Side-chain replacements in a minibinder against PhnH

A site that mixes hydrophobic and charged side chains poses a chemical problem: a binder must cover the nonpolar surface without stranding polar groups away from water. Here the site lay on the helices, strands and loops of PhnH, a phosphonate C-P lyase system protein from Sporomusaceae, and the binder was a helical protein of 78 residues. Binding was never measured; all structures and outcomes were computed predictions.

Target sequence: MMDLDMTHDIQRVYRKLLNCMSRPGLIENISSESQKVDITIDMSKHLLTILFTVLDGEVTFHLPALKDSELIKKINHLTYAKNAILQQADYIIVNKGATQSELLAAFGQAKVGTLMDPQNSATLILEVEAINGGQQLALSGPGIEHKNYVDVTGSFEWIGIRTEKNIEFPLGVDMMIVDETGNIICLPRTTQIVHQEVQ

Starting binder: MDVYEEFDKIEIALEEAEEAGEEDDLKKFRRAIRDVRKFALYFITFVDAFPADDVDKELRERMRKVMDQLDDLVDEVN

Modelled complex:
Amino acid sequence: MMDLDMTHDIQRVYRKLLNCMSRPGLIENISSESQKVDITIDMSKHLLTILFTVLDGEVTFHLPALKDSELIKKINHLTYAKNAILQQADYIIVNKGATQSELLAAFGQAKVGTLMDPQNSATLILEVEAINGGQQLALSGPGIEHKNYVDVTGSFEWIGIRTEKNIEFPLGVDMMIVDETGNIICLPRTTQIVHQEVQ
Amino acid sequence: MDVYEEFDKIEIALEEAEEAGEEDDLKKFRRAIRDVRKFALYFITFVDAFPADDVDKELRERMRKVMDQLDDLVDEVN
């Protein structure tokens, strides 16, 4: 099928995702692993590699922009994860084909967990154009000593709706963000984001 | 939510992976590794929802040990 090692390469990707969750704003790159993906699919190989890492038969997913049932079947075949409606999905995948209104609906309908089980919540995986070091976003909160800074370039306006969704801690949603070159960052629900005006 | 009970799920899954590795049961091993990964990722997203006392320092050290052991187990495959 492909040269990607579902044991060793996926462990490396997993450790990068874990590092990004524990240190929000840390940029990791997964292209060393994702370049080994040789599957014809209408999806970024970087995004697919993240799905190989987080999806399995015990979780559900939803793609708001997905208009092709063949892509849903292929993701299920490759990962054994089941498709679900937005309100029930463990992973909501907002790829570059999605519209702004589909992103807003994804945040609006995403499950946020319960006070007893706040981990029973959605993780949104957002595909963007670029992630770079920079001053556009100032990040603070757990896992950040003072401030971390990152630039996220893309067509989506997501910060405001994310802030609203995560207003009642411990309820909320977490995010993984991947760009076109395989850079990733993660934003747990506890991370505070201030969009800085750059002159 | 009991922070130690949630962390125990991670360590239990790791023990299951170690046992499966010793039994040379590859199917059980892969499942247990997936469980460790899933539970640890969920846990790290909520680590600051727990009381700040010695809990944070203790659980961070235990997580470091779990991740080192997970790496060792994965490296032993093949």
């Amino acid at each position: 099928m492909m040269d990607l090692d579902m044991t060793h390469d996926i462990q490396r990707v997993y450790r990068k995702l874990l590092n990004c969750m524990s240190r929000p704003g840390l940029i990791e790159n997964i292209s060393s692993e994702s370049q080994k993906v040789d599957i014809t699919i209408d999806m970024s190989k970087h995004l697919l590699t993240i799905l190989f890492t987080v999806l399995d038969g015990e979780v559900t997913f939803h793609l708001p922009a997905l208009k092709d049932s063949e892509l849903i079947k292929k993701i299920n075949h490759l990962t054994y994860a089941k498709n679900a409606i937005l309100q029930q999905a463990d992973y909501i995948i907002v790829n570059k084909g999605a519209t702004q209104s589909e992103l807003l609906a994804a945040f609006g309908q995403a499950k946020v967990g319960t006070l007893m089980d706040p981990q029973n919540s959605a993780t949104l995986i957002l595909e963007v154009e670029a992630i770079n070091g920079g001053q556009q976003l100032a990040l603070s909160g757990p896992g950040i000593e003072h401030k971390n800074y990152v630039d996220v370039t893309g067509s989506f306006e997501w910060i405001g709706i994310r802030t609203e969704k995560n207003i009642e801690f411990p309820l909320g949603v977490d995010m993984m963000i991947v760009d076109e070159t395989g850079n990733i960052i993660c934003l747990p629900r506890t991370t505070q984001i201030v969009h800085q005006e750059v002159q | 939510m009991d922070v130690y009970e949630e962390f125990d799920k991670i360590e239990i899954a790791l023990e299951e992976a170690e046992e499966a590795g010793e039994e040379d049961d590859l199917k059980k091993f892969r499942r247990a590794i997936r469980d460790v990964r899933k539970f640890a990722l969920y846990f790290i997203t909520f680590v600051d929802a727990f009381p700040a006392d010695d809990v944070d320092k203790e659980l961070r050290e235990r997580m470091r040990k779990v991740m080192d052991q997970l790496d060792d187990l994965v490296d032993e495959v093949n």

Each mutant was compared with the parent sequence, meaning the best design up to that point. All replacements were in the binder.

1. Together, I44V, F46R and M67Q produced looser predicted binding. The binder shifted its pose, and position 44, in helix 2, moved from target L18 and S22 to F169. F46 had lain against target P118, Q119 and R189, whereas arginine found no steady partner. In helix 3, Q67 lost methionine's packing on target R15 and L18. No single replacement could be blamed, and the parent was kept.

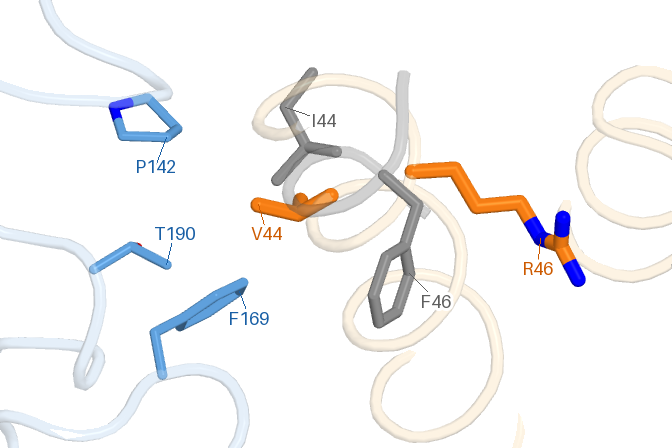
F46R and I44V near target P142, F169 and T190, with the old binder overlaid on the new pose, old side chains gray, new ones orange and target residues blue. Here and below, any dashes link polar atoms that lie close in one sampled model; the text follows the consensus of the predictions, so the two can differ.

2. D35R and R37Y rendered the binder stickier toward the target in the prediction. Position 35 exchanged a like-charge approach to target E58 for a salt bridge. Y37 kept arginine's hydrogen bond to target Q11 and packing on Q11 and Y14, and also covered R15 and L18. Either charge matching or the broad ring could have helped, and both were carried forward.

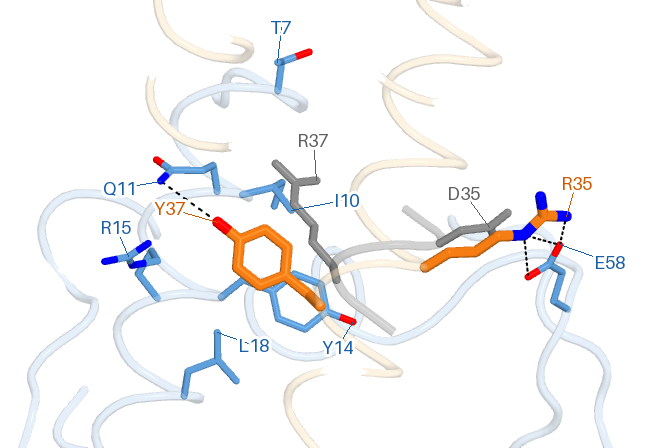
R37Y and D35R with target Q11, Y14, R15, L18 and E58.

3. With F46W, the modelled complex seemed about as tightly bound. Phenylalanine had rested on target loop residues P118, F169 and P170, while the larger indole retained only P118. The parent stayed unchanged.

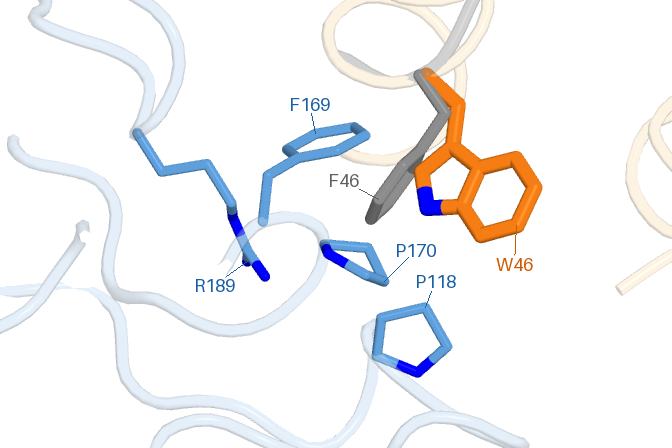
F46W with target P118, F169, P170 and R189.

4. M1F was predicted to be neutral for binding. Both side chains merely grazed target P118, suggesting that the binder's N terminus contributed little. Binder Y37 lost its hydrogen bond to target Q11 without evident cost. M1 was retained.

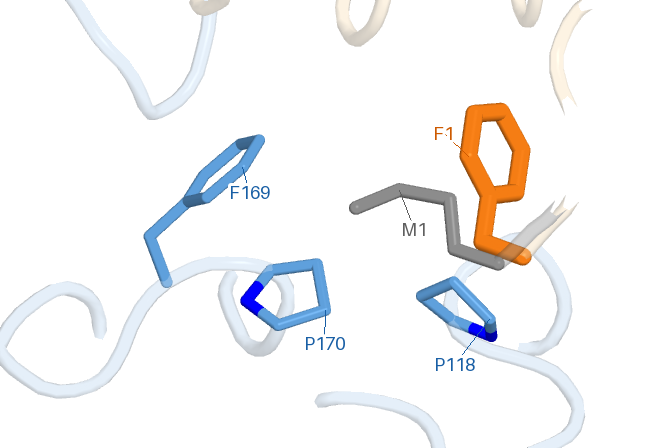
M1F with target P118, F169 and P170.

5. The computed effect of F46K and M67N on binding was a reduction. Lysine abandoned the ring's contacts with target P118, F169 and P170, plausibly because a charged chain suited that nonpolar patch poorly. N67 still touched target R15 and added a hydrogen bond to Y14, but binder Y37 lost its contact with R15 and its bond to Q11. Neither replacement was kept.

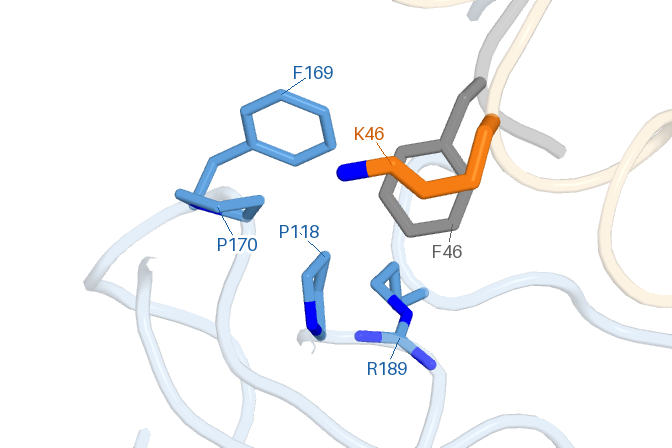
F46K with target P118, F169, P170 and R189.

6. D48L produced tighter predicted binding. Aspartate, in helix 2, had only brushed target S22 and P142, and leucine only brushed P142, so contacts did not explain the gain. Removing an unpaired charge or stabilizing the helix may have helped. L48 joined the parent sequence.

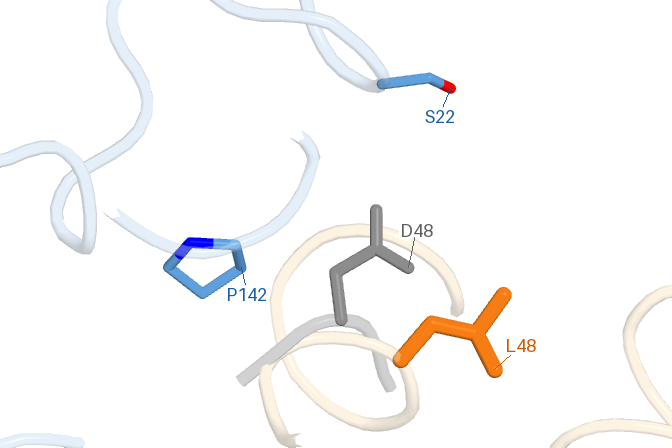
D48L with target S22 and P142.

7. K38R left the modelled binder about as sticky as before. Arginine preserved lysine's salt bridges to target D56 and E58, adding a hydrogen bond to the V54 backbone and packing on V59. Either cation apparently satisfied this acidic loop, and K38 stayed.

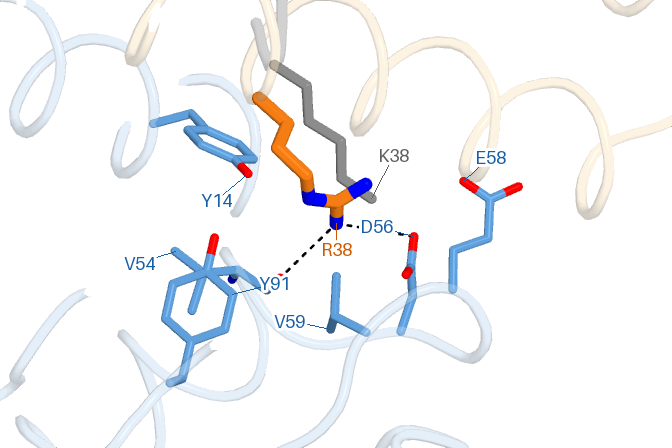
K38R with target V54, D56, E58 and V59.

8. With Y37F and V74I, the predicted complex seemed more loosely bound. F37 still covered target Y14, R15 and L18 but, lacking a hydroxyl, gave up the hydrogen bonds to Q11 and R15. At the end of helix 3, I74 kept target Q11 but lost H8, and the backbone bonds from binder positions 74 and 77 to H8 disappeared. Either loss could have mattered; the parent was kept.

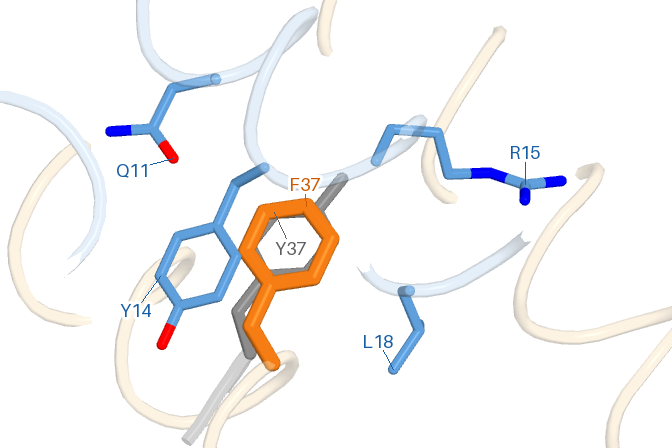
Y37F with target Q11, Y14, R15 and L18.

9. M67E was predicted to be detrimental to binding. Glutamate formed a salt bridge with target R15 and a hydrogen bond to Y14, but surrendered methionine's packing on R15 and L18. Binder Y37 also lost contact with target L18. Nonpolar cover seemed worth more here than an ion pair, consistent with the mutants containing Q67 and N67. M67 remained.

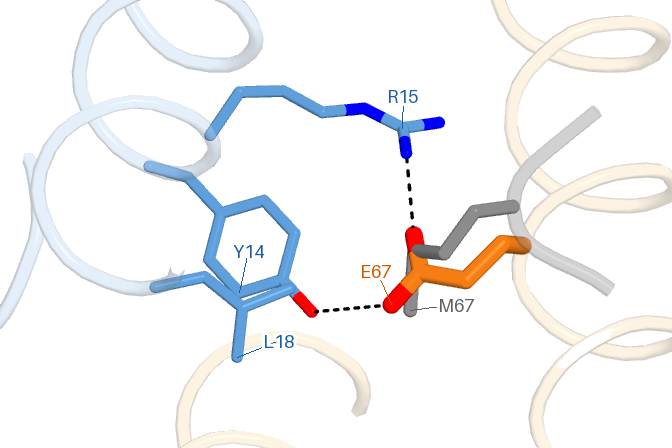
M67E with target Y14, R15 and L18.

10. The modelled effect of L70Y on binding was a reduction. Leucine, in helix 3, had scarcely reached target Q11 and R15; tyrosine bonded to the Q11 backbone and packed on R15. However, binder Y37 lost its hold on Q11, suggesting that the new ring crowded an established contact. L70 was retained.

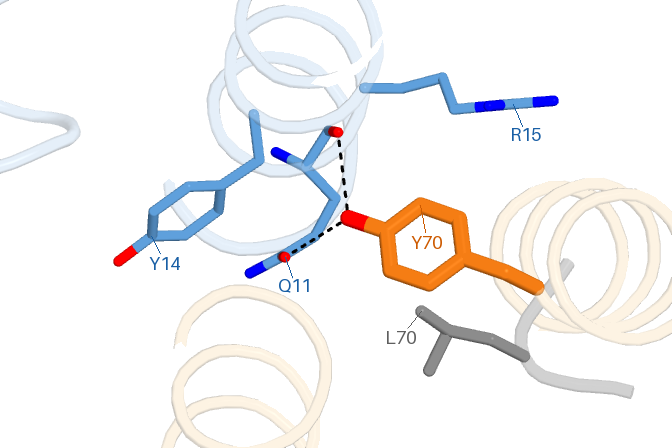
L70Y with target Q11, Y14 and R15.

11. L41F produced tighter computed binding. Leucine, in the middle of helix 2, had touched target L18 and M21, and phenylalanine extended this packing to Y14 and L17. The ring probably filled the hydrophobic surface more completely. Binder D68 also gained a salt bridge to target R15. F41 was carried forward.

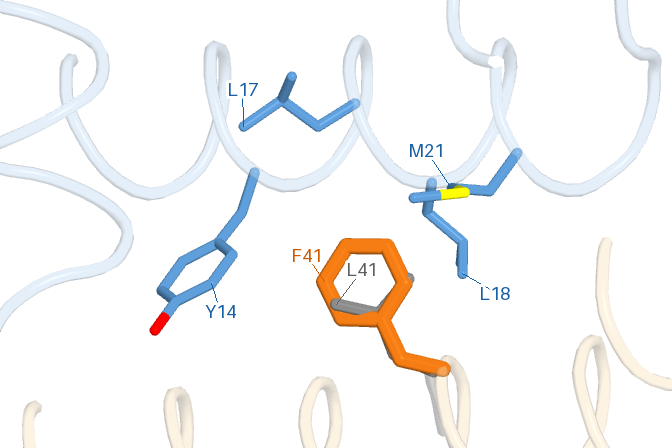
L41F with target Y14, L17, L18 and M21.

12. F41E and I44M rendered the binder far less sticky in the prediction. E41 kept only target L18, losing Y14, L17 and M21, whereas M44 preserved isoleucine's contacts with L18 and S22. A carboxylate on this hydrophobic surface was the likelier cause, although it was not tested alone. The parent stood.

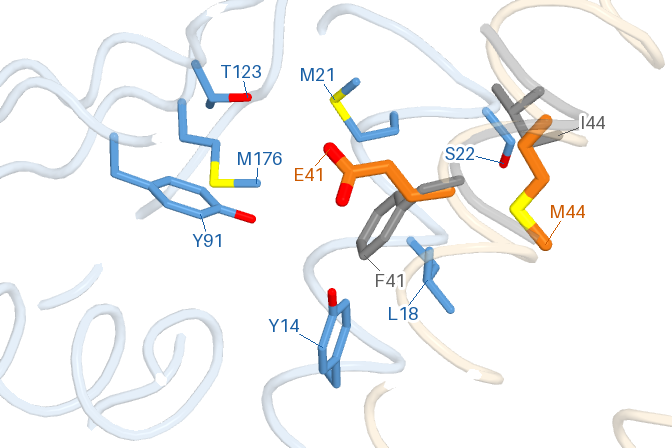
F41E and I44M with target Y14, L18, M21 and S22.

13. With E19D, R34Y and Y42K, the modelled complex seemed more loosely bound. Position 19, in helix 1, had no steady target contact in either form. Y34 traded arginine's salt bridge to target D56 for a hydrogen bond, and bonded to the backbone of V54 instead of F52 and T53. K42 kept tyrosine's contact with target Q119 and gained polar bonds to S121 and D174, but approached the like-charged R189. The effects could not be separated, and none of these replacements was adopted.

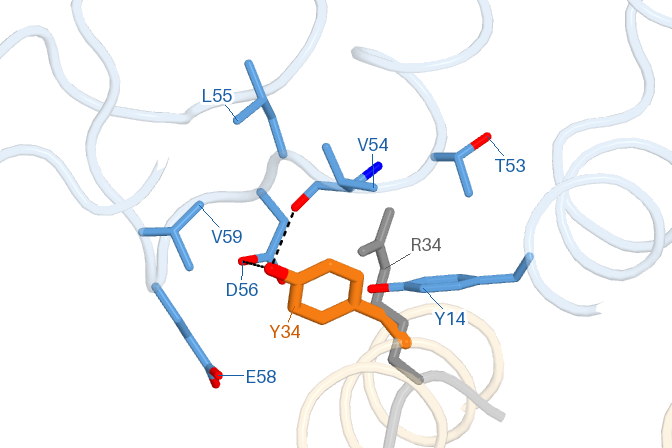
R34Y with target Y14, T53, V54 and D56.

14. F46W, now in a parent containing L48 and F41, was predicted to be strongly detrimental to binding. Phenylalanine had spanned target P118, Q119, F169, P170 and R189; tryptophan held none steadily. The contrast with mutant 3 suggested that tolerance for the larger ring depended on the surrounding interface. F46 was kept.

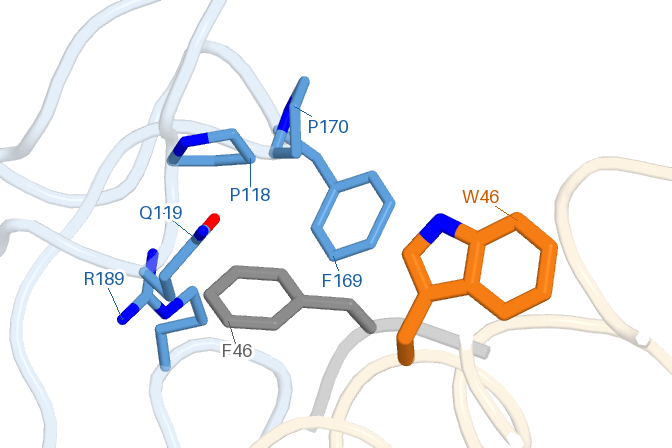
F46W with target P118, Q119, F169, P170 and R189.

15. The predicted effect of R34Y, F46I and A49G on binding was an improvement. Y34 packed on target Y14 and again replaced the D56 salt bridge with hydrogen bonds to D56 and the V54 backbone. I46 kept target P118, Q119 and R189 but released F169 and P170, and G49 loosened alanine's contact with F169. Meanwhile binder F41 reached target M176, and binder T45 moved from target R189 to D174 and P188. Smaller side chains may have let helix 2 settle closer, though no replacement was isolated. All three were carried forward.

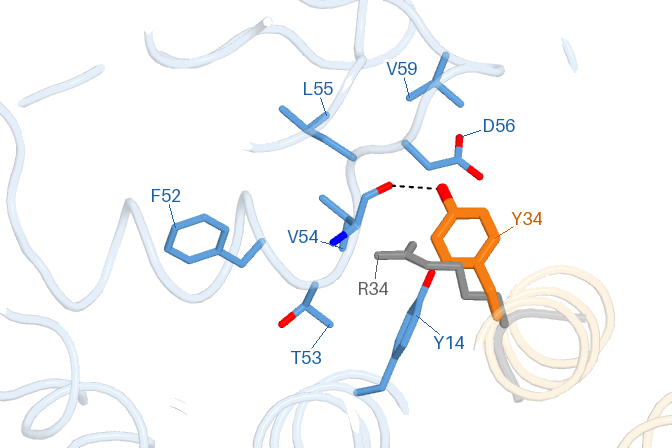
R34Y with target Y14, F52, T53, V54 and D56.

16. F50W produced looser predicted binding. From the loop after helix 2, both rings packed on target F169 and P170, so the contacts offered no explanation. F50 was retained.

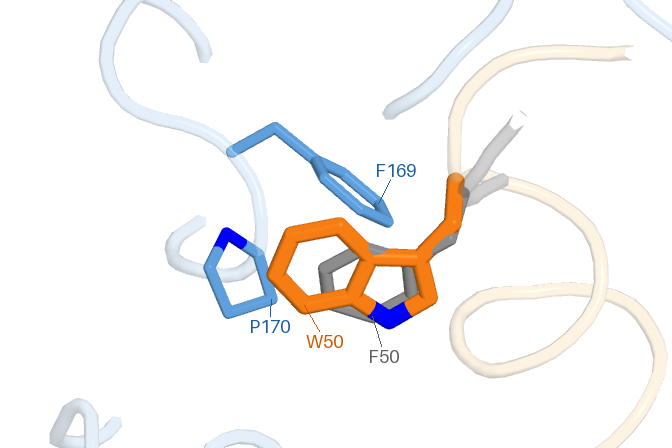
F50W with target F169 and P170.

Mutant 15 was the best design overall, with a confidently modelled interface and far better predicted binding than the starting binder. It carried R34Y, D35R, R37Y, L41F, F46I, D48L and A49G.

Final binder: MDVYEEFDKIEIALEEAEEAGEEDDLKKFRRAIYRVYKFAFYFITIVLGFPADDVDKELRERMRKVMDQLDDLVDEVN

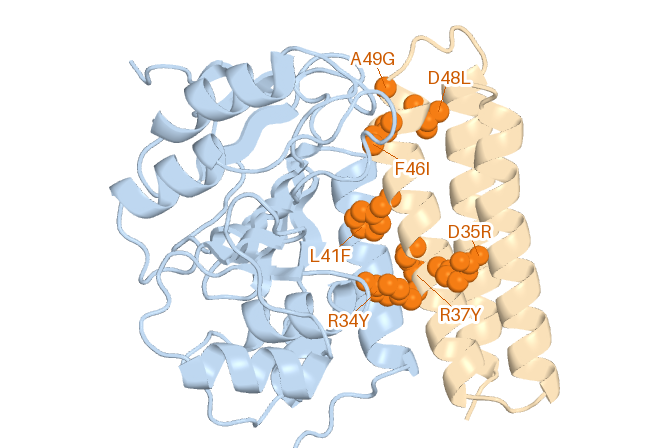
The final complex, with the target pale blue, the binder pale orange and side chains differing from the start as orange spheres.

The predictions favored a hydrophobic center on binder helix 2, with phenylalanine at 41 against target Y14, L17, L18 and M21, flanked by I44 and T45. Tyrosine at 37 combined packing with a hydrogen bond to target Q11. The target's proline-containing loops suited nonpolar groups of moderate size: phenylalanine or isoleucine at binder position 46, and phenylalanine at 50. Leucine was preferred to aspartate at 48.

Around this center, the favored designs faced target D56 and E58 with cations at binder positions 35 and 38 and a hydrogen-bond donor at 34. On helix 3, M67 covered target R15 and L18, D68 and D71 paired with R15, and V74 and V77 held H8. The predictions argued against charge at binder positions 41, 46 and 67, tryptophan at 46 or 50, and tyrosine at 70. New polar bonds tended not to pay when they displaced existing packing.